# Designing a minibinder for a ferredoxin subunit

A lone glutamate stands out at this site on a ferredoxin subunit from Actinomycetes: it is the only acidic residue among arginines, lysines, histidines and several nonpolar side chains. Opposite lies a 93-residue minibinder. All structures and binding effects here come from computer modelling, and none is measured.

Target sequence: MRTKIADIADLDAADGKMRVRFDQYDILITRIDGAVHAIDNRCSHAGIPLHKGRVRKCVVTCPSHLAKFDVRDGSIVRGPVEGHPDNVEPQEVFPVDLEDGAIYADLPEKVSSRWT

Starting binder: QFEYLYDKGFILLYYADDDGIYVFEKDIGNIKVYLLLENDGDTVDIFYVFKRYYDDGDLYDFELLDTDSIYIEISEIENTVDDILKKVYEKLQ

Each round mutates the incumbent, the best design so far, and is compared with it.

## Round 1

What does K32H do on the binder's third strand?

Prediction: The mutation is predicted to be tolerated. Lys32 only grazes target Glu82, and the shorter histidine makes no lasting contact, so there is apparently little to lose. The starting design remains the incumbent.

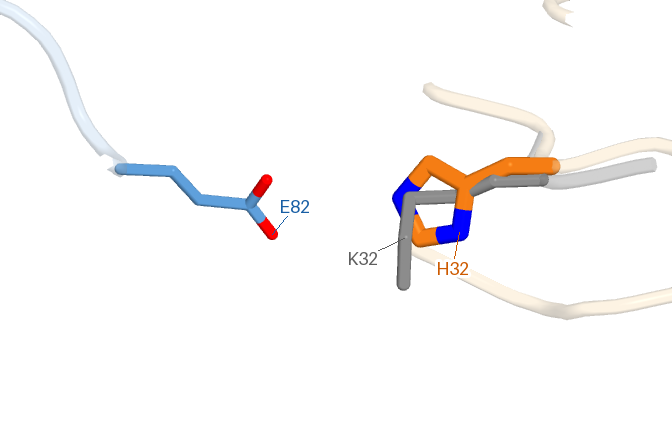
K32H near target Glu82, with the old side chain gray, the new one orange and target residues blue. Dashes in these pictures mark polar contacts in a single prediction; only those that persist from model to model count as bonds in the text.

## Round 2

How does the binder respond to E25D on strand 2 with F47Q on strand 4?

Prediction: The pair is predicted to be damaging and is dropped. Binder Glu25 sits near the like charge of target Glu82, while Phe47 rests on the target's Gly53, Arg54, Thr61 and Pro63. The mutant has no reliable placement. Losing the aromatic ring is a plausible cause, although the two effects cannot be separated.

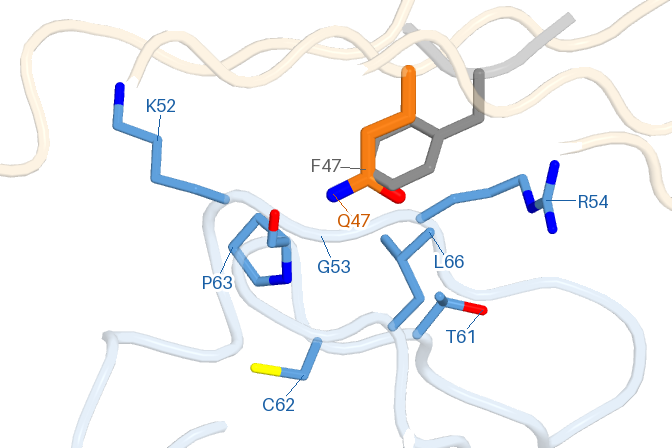
F47Q among target residues including Gly53, Arg54, Thr61 and Pro63.

## Round 3

What follows from D19L in a loop and K51E on strand 4?

Prediction: Together they are predicted to be damaging, so the incumbent stays. Binder Asp19 forms a salt bridge with target Arg78, and Lys51 hydrogen-bonds to the backbone of target Ser64. Leucine cannot pair with a charge, and glutamate cannot donate that hydrogen bond. The model no longer settles on a bound arrangement.

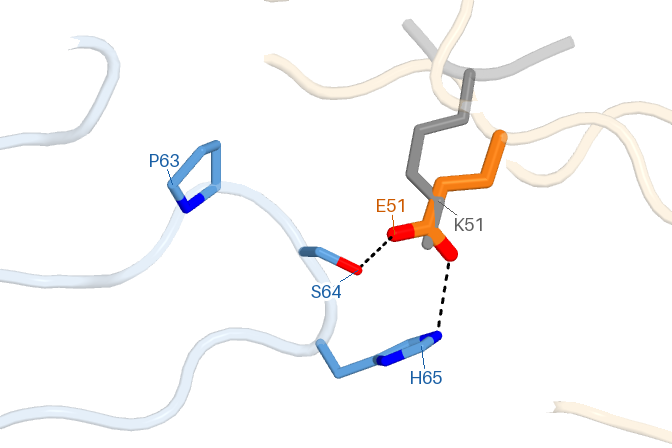
K51E beside target Pro63, Ser64 and His65.

## Round 4

What happens with Y60H in a loop and Y71D on strand 5?

Prediction: These mutations are predicted to be tolerated but are not kept. Binder Tyr60 lies against the target's His45, Ala46, His65 and His84, hydrogen-bonding to His45 and the His84 backbone. Histidine retains only the packing on His84. Asp71 gives up the tyrosine's faint contact with target Arg56. The contacts do not explain why these losses cost so little.

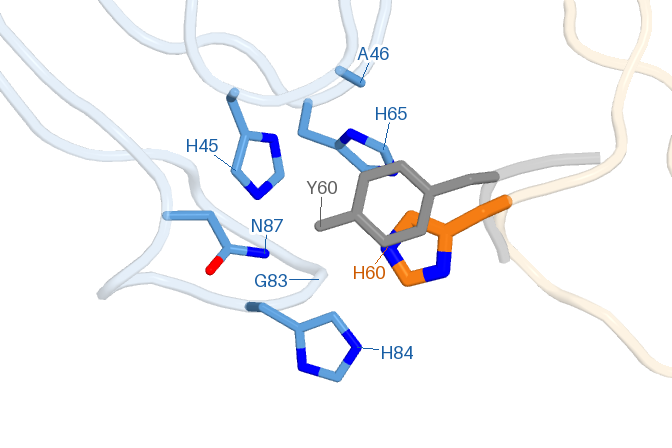
Y60H with target His45, Ala46, His65 and His84.

## Round 5

How does the loop mutation D19G fare alone?

Prediction: Glycine is predicted to be tolerated, leaving the incumbent in place. The salt bridge from binder Asp19 to target Arg78 disappears, but neighbouring Asp18 takes it over. Asp19 thus seems replaceable, which casts suspicion on K51E in round 3 without clearing the leucine.

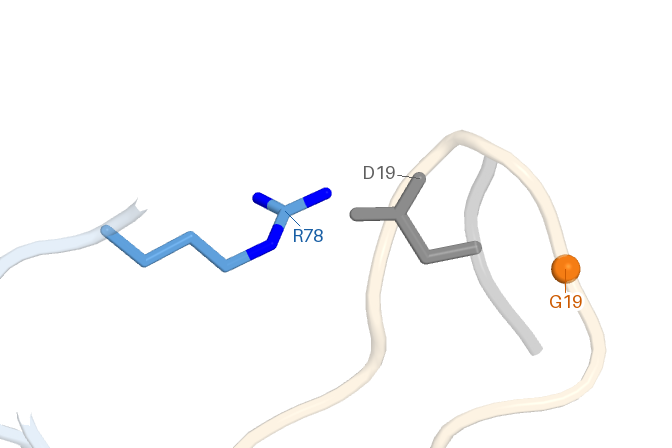
D19G near target Arg78.

## Round 6

What is the effect of F47D on strand 4 with F62V on strand 5?

Prediction: This combination is predicted to be damaging and is discarded. Binder Phe47 covers the patch around target Pro63, and Phe62 leans on target Ile48 and Ser64. With both rings gone, the complex cannot be modelled with confidence. The smaller side chains probably cover too little surface, and aspartate is costly to bury.

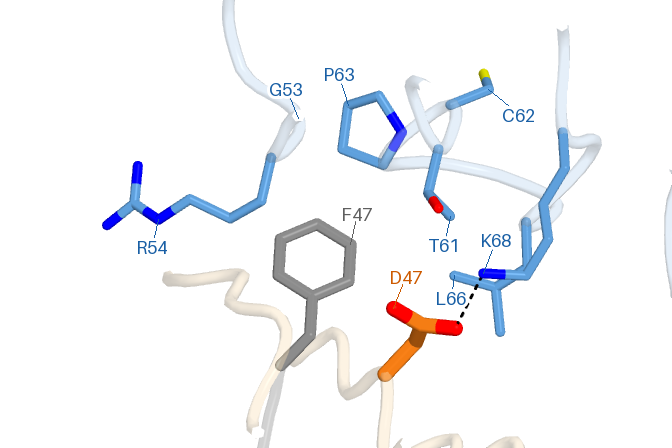
F47D facing target Gly53, Arg54, Thr61 and Pro63.

## Round 7

What about Y14D on strand 1 with F47I on strand 4?

Prediction: The changes are predicted to be damaging, and neither is retained. Binder Tyr14 hydrogen-bonds to target Arg78 and packs against it and Val81. Isoleucine keeps position 47 hydrophobic but lacks phenylalanine's flat face. The mutant's position on the target is uncertain. Every Phe47 replacement so far fares poorly, though always alongside another mutation.

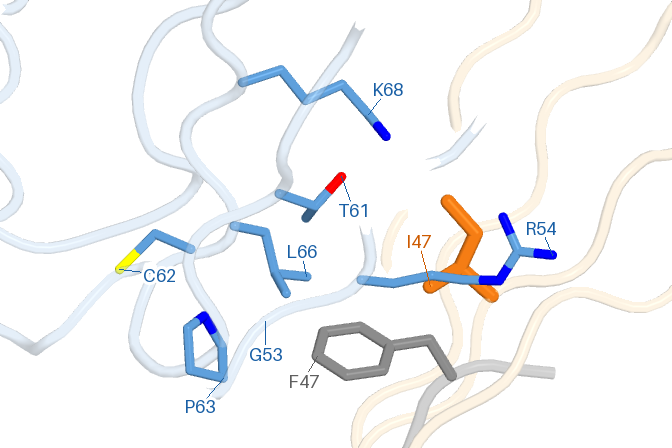
F47I opposite target Gly53, Arg54, Thr61 and Pro63.

## Round 8

What does E25K do on strand 2?

Prediction: The charge reversal is predicted to be advantageous, and this design becomes the incumbent. Where binder Glu25 presented a like charge to target Glu82, lysine forms a salt bridge. Turning repulsion into attraction likely explains the gain, despite the loss of a bridge between binder Asp40 and target Arg56.

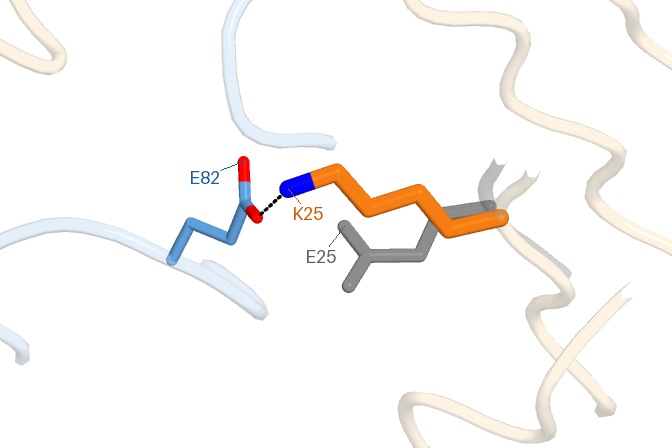
E25K beside target Glu82.

## Round 9

How does L36E on strand 3 affect the design?

Prediction: Glutamate is predicted to be advantageous and is carried forward. Binder Leu36 packs on target Leu66, whereas Glu36 forms salt bridges with target Lys68 and Arg78. Binder Tyr34 now covers Leu66, and Asp40 regains its bridge to Arg56, although Tyr14 and Asp19 lose their polar links to Arg78. An acid appears to suit this basic neighbourhood better than a hydrocarbon.

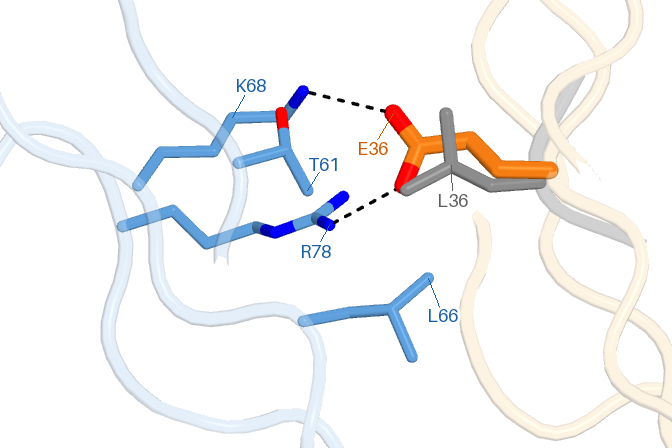
L36E among target Leu66, Lys68 and Arg78.

## Round 10

What results from E36N on strand 3 and Y60F in a loop?

Prediction: The pair is predicted to be severely damaging, and the incumbent stands. Neutral Asn36 only brushes target Lys68 and Arg78, forfeiting the salt bridges. Binder Phe60 still packs among the target histidines but lacks tyrosine's hydrogen bonds. Those bonds also vanish in round 4 at little cost, so the missing charge is the likelier cause.

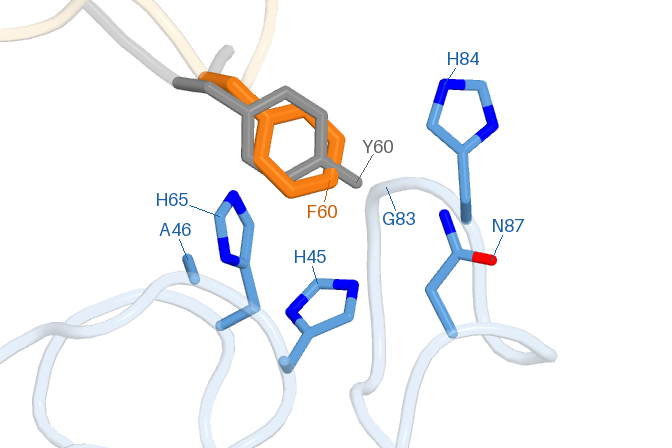
Y60F with target His45, Ala46, His65 and His84.

## Round 11

How do V23T on strand 2 and E36D on strand 3 perform?

Prediction: Jointly they are predicted to be advantageous, giving a new incumbent. Binder Thr23 keeps valine's packing on target Val81, loses that on Leu66, and adds a hydrogen bond to Arg78. Binder Asp36 preserves the bridges to Lys68 and Arg78 and engages target Arg54 through both a salt bridge and a backbone hydrogen bond. Either mutation, or both, could be responsible.

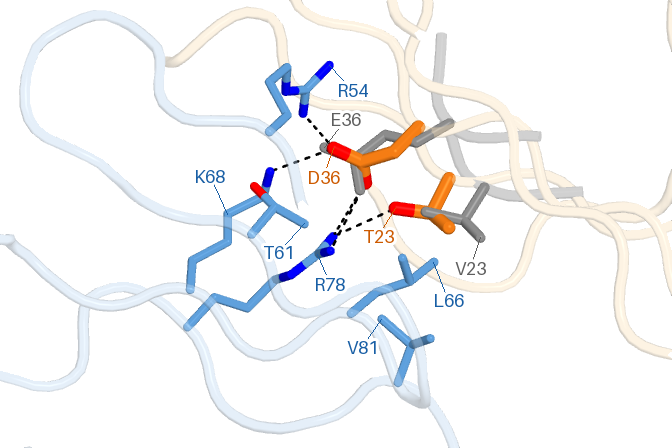
E36D and V23T with target Arg54, Leu66, Lys68, Arg78 and Val81.

## Round 12

What comes of Y15R on strand 1 and T67A on strand 5?

Prediction: Both are kept, as the combination is predicted to be advantageous. Neither tyrosine nor arginine at binder position 15 touches the target consistently. Ala67 loses threonine's hydrogen bond to the backbone of target Lys52 and merely skims Lys52 and Pro63. These contacts leave the gain unexplained.

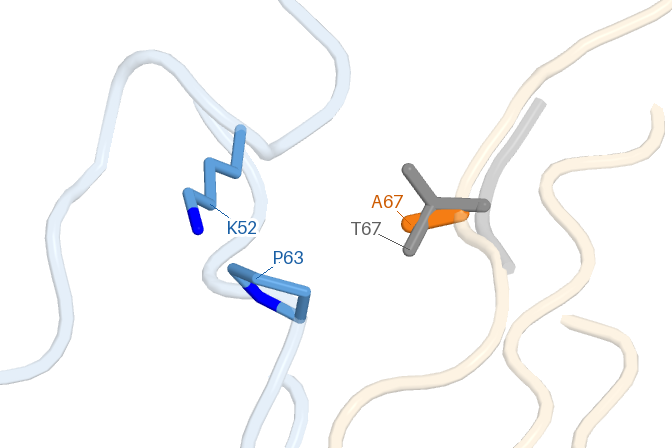
T67A near target Lys52 and Pro63.

## Round 13

What happens with T23V on strand 2 and A67T on strand 5?

Prediction: Restoring these starting residues is predicted to be strongly damaging, so Thr23 and Ala67 stay. Binder Val23 trades the hydrogen bond to target Arg78 for packing on Leu66, while Thr67 bonds again to the Lys52 backbone. Target Arg54 also loses its contacts with binder Glu38 and its hydrogen bond with the Asp36 backbone. A disturbed network around these arginines may explain the drop, but neither reversion is isolated.

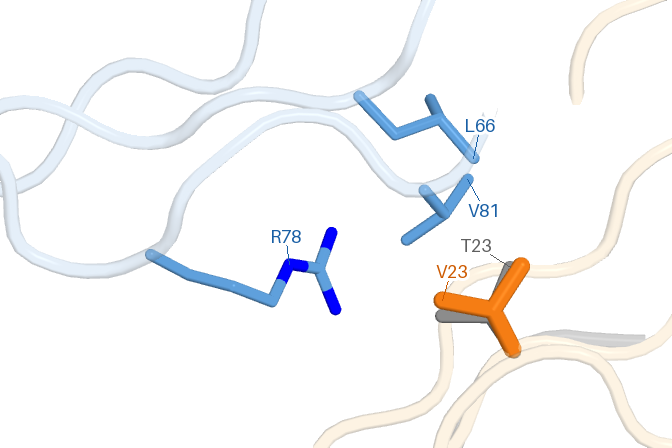
T23V beside target Leu66, Arg78 and Val81.

## Round 14

What do K51H and Y53I, both on strand 4, do?

Prediction: The double mutant is predicted to be advantageous and takes over as incumbent. Binder His51 keeps lysine's packing on target Ser64 and the hydrogen bond to its backbone, and also bonds to the Pro63 backbone. Position 53 makes no stable contact before or after. Elsewhere, binder Lys32 gains a salt bridge to target Glu82. The histidine's fit to the target loop may help, though Ile53 could contribute indirectly.

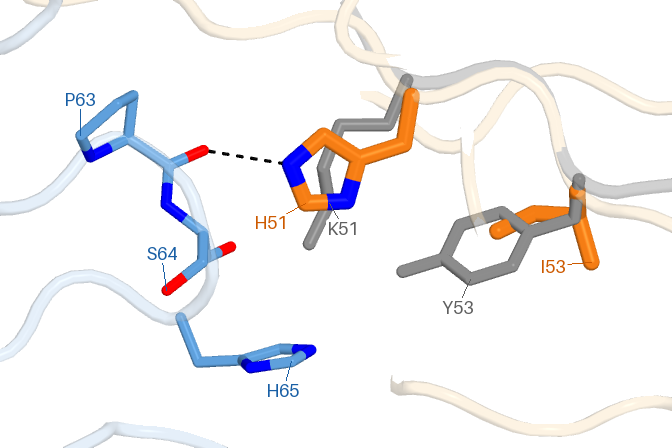
K51H and Y53I with target Pro63, Ser64 and His65.

## Round 15

How does I46V on strand 4 fare?

Prediction: The trim is predicted to be tolerated, and the incumbent keeps Ile46. Both side chains make only glancing contact with target Arg54, so removing one carbon probably changes little at the interface.

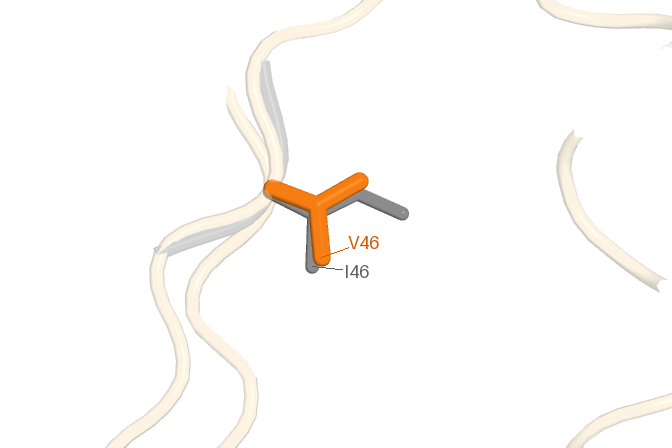
I46V, with no target residue close enough to be drawn.

## Round 16

What is the effect of I21R on strand 2?

Prediction: Arginine is predicted to be damaging and is not adopted. Binder Ile21 packs against target Lys68, whereas Arg21 finds no steady partner. Binder Asp36 and Glu38 lose contacts with target Arg54, and Asp45 loses its bridge to Arg56. A positive charge near Lys68 may be repelled, unsettling the nearby interactions.

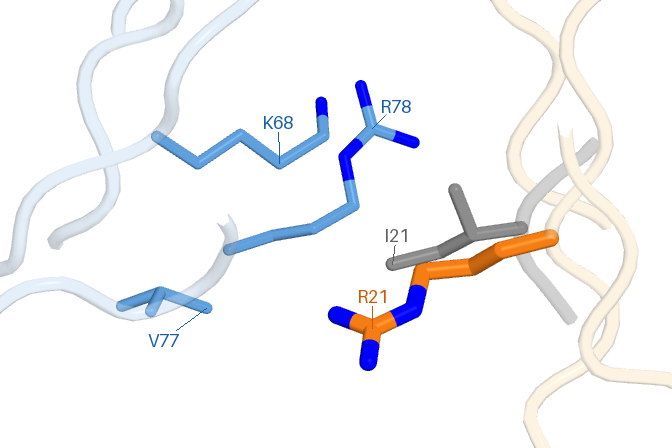
I21R near target Lys68, Val77 and Arg78.

## The final design

The best design is the incumbent from round 14, carrying Y15R, V23T, E25K, L36D, K51H, Y53I and T67A. It is predicted to bind far better than the start, and its interface is modelled with confidence.

Final binder: QFEYLYDKGFILLYRADDDGIYTFKKDIGNIKVYLDLENDGDTVDIFYVFHRIYDDGDLYDFELLDADSIYIEISEIENTVDDILKKVYEKLQ

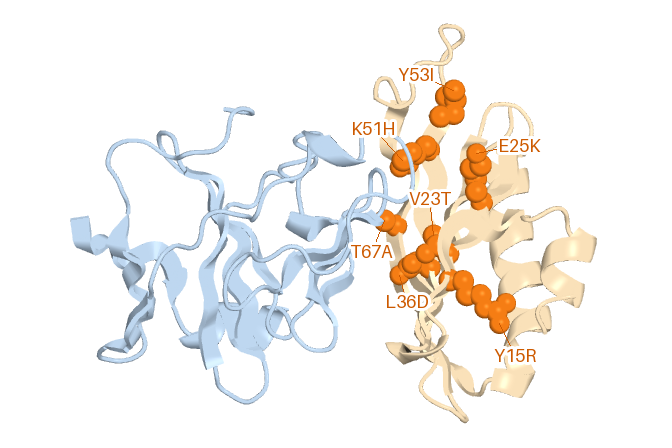
The final complex, with the target pale blue, the binder pale orange and side chains that differ from the start as orange spheres.

## What this target wants

The predictions favor matching charge locally. Acids at binder positions 36, 38, 40 and 45 meet the target's Arg54, Arg56, Lys57, Lys68 and Arg78, while lysines at 25 and 32 meet Glu82. Positions 25 and 36 have the clearest support, since each improves through a single mutation.

They also favor keeping Phe47 over target Pro63 and Phe62 against Ile48, with a hydrogen-bond donor such as histidine at 51 for the Pro63–Ser64 backbone. Thr23 beside target Arg78 and a small residue at 67 are likewise preferred, though all this evidence comes from paired mutations. Tyr60 packs extensively but appears more negotiable.

The models argue against an acid at 25, a neutral residue at 36 and arginine at 21, and more tentatively against an acid at 51 or losing the ring at 47.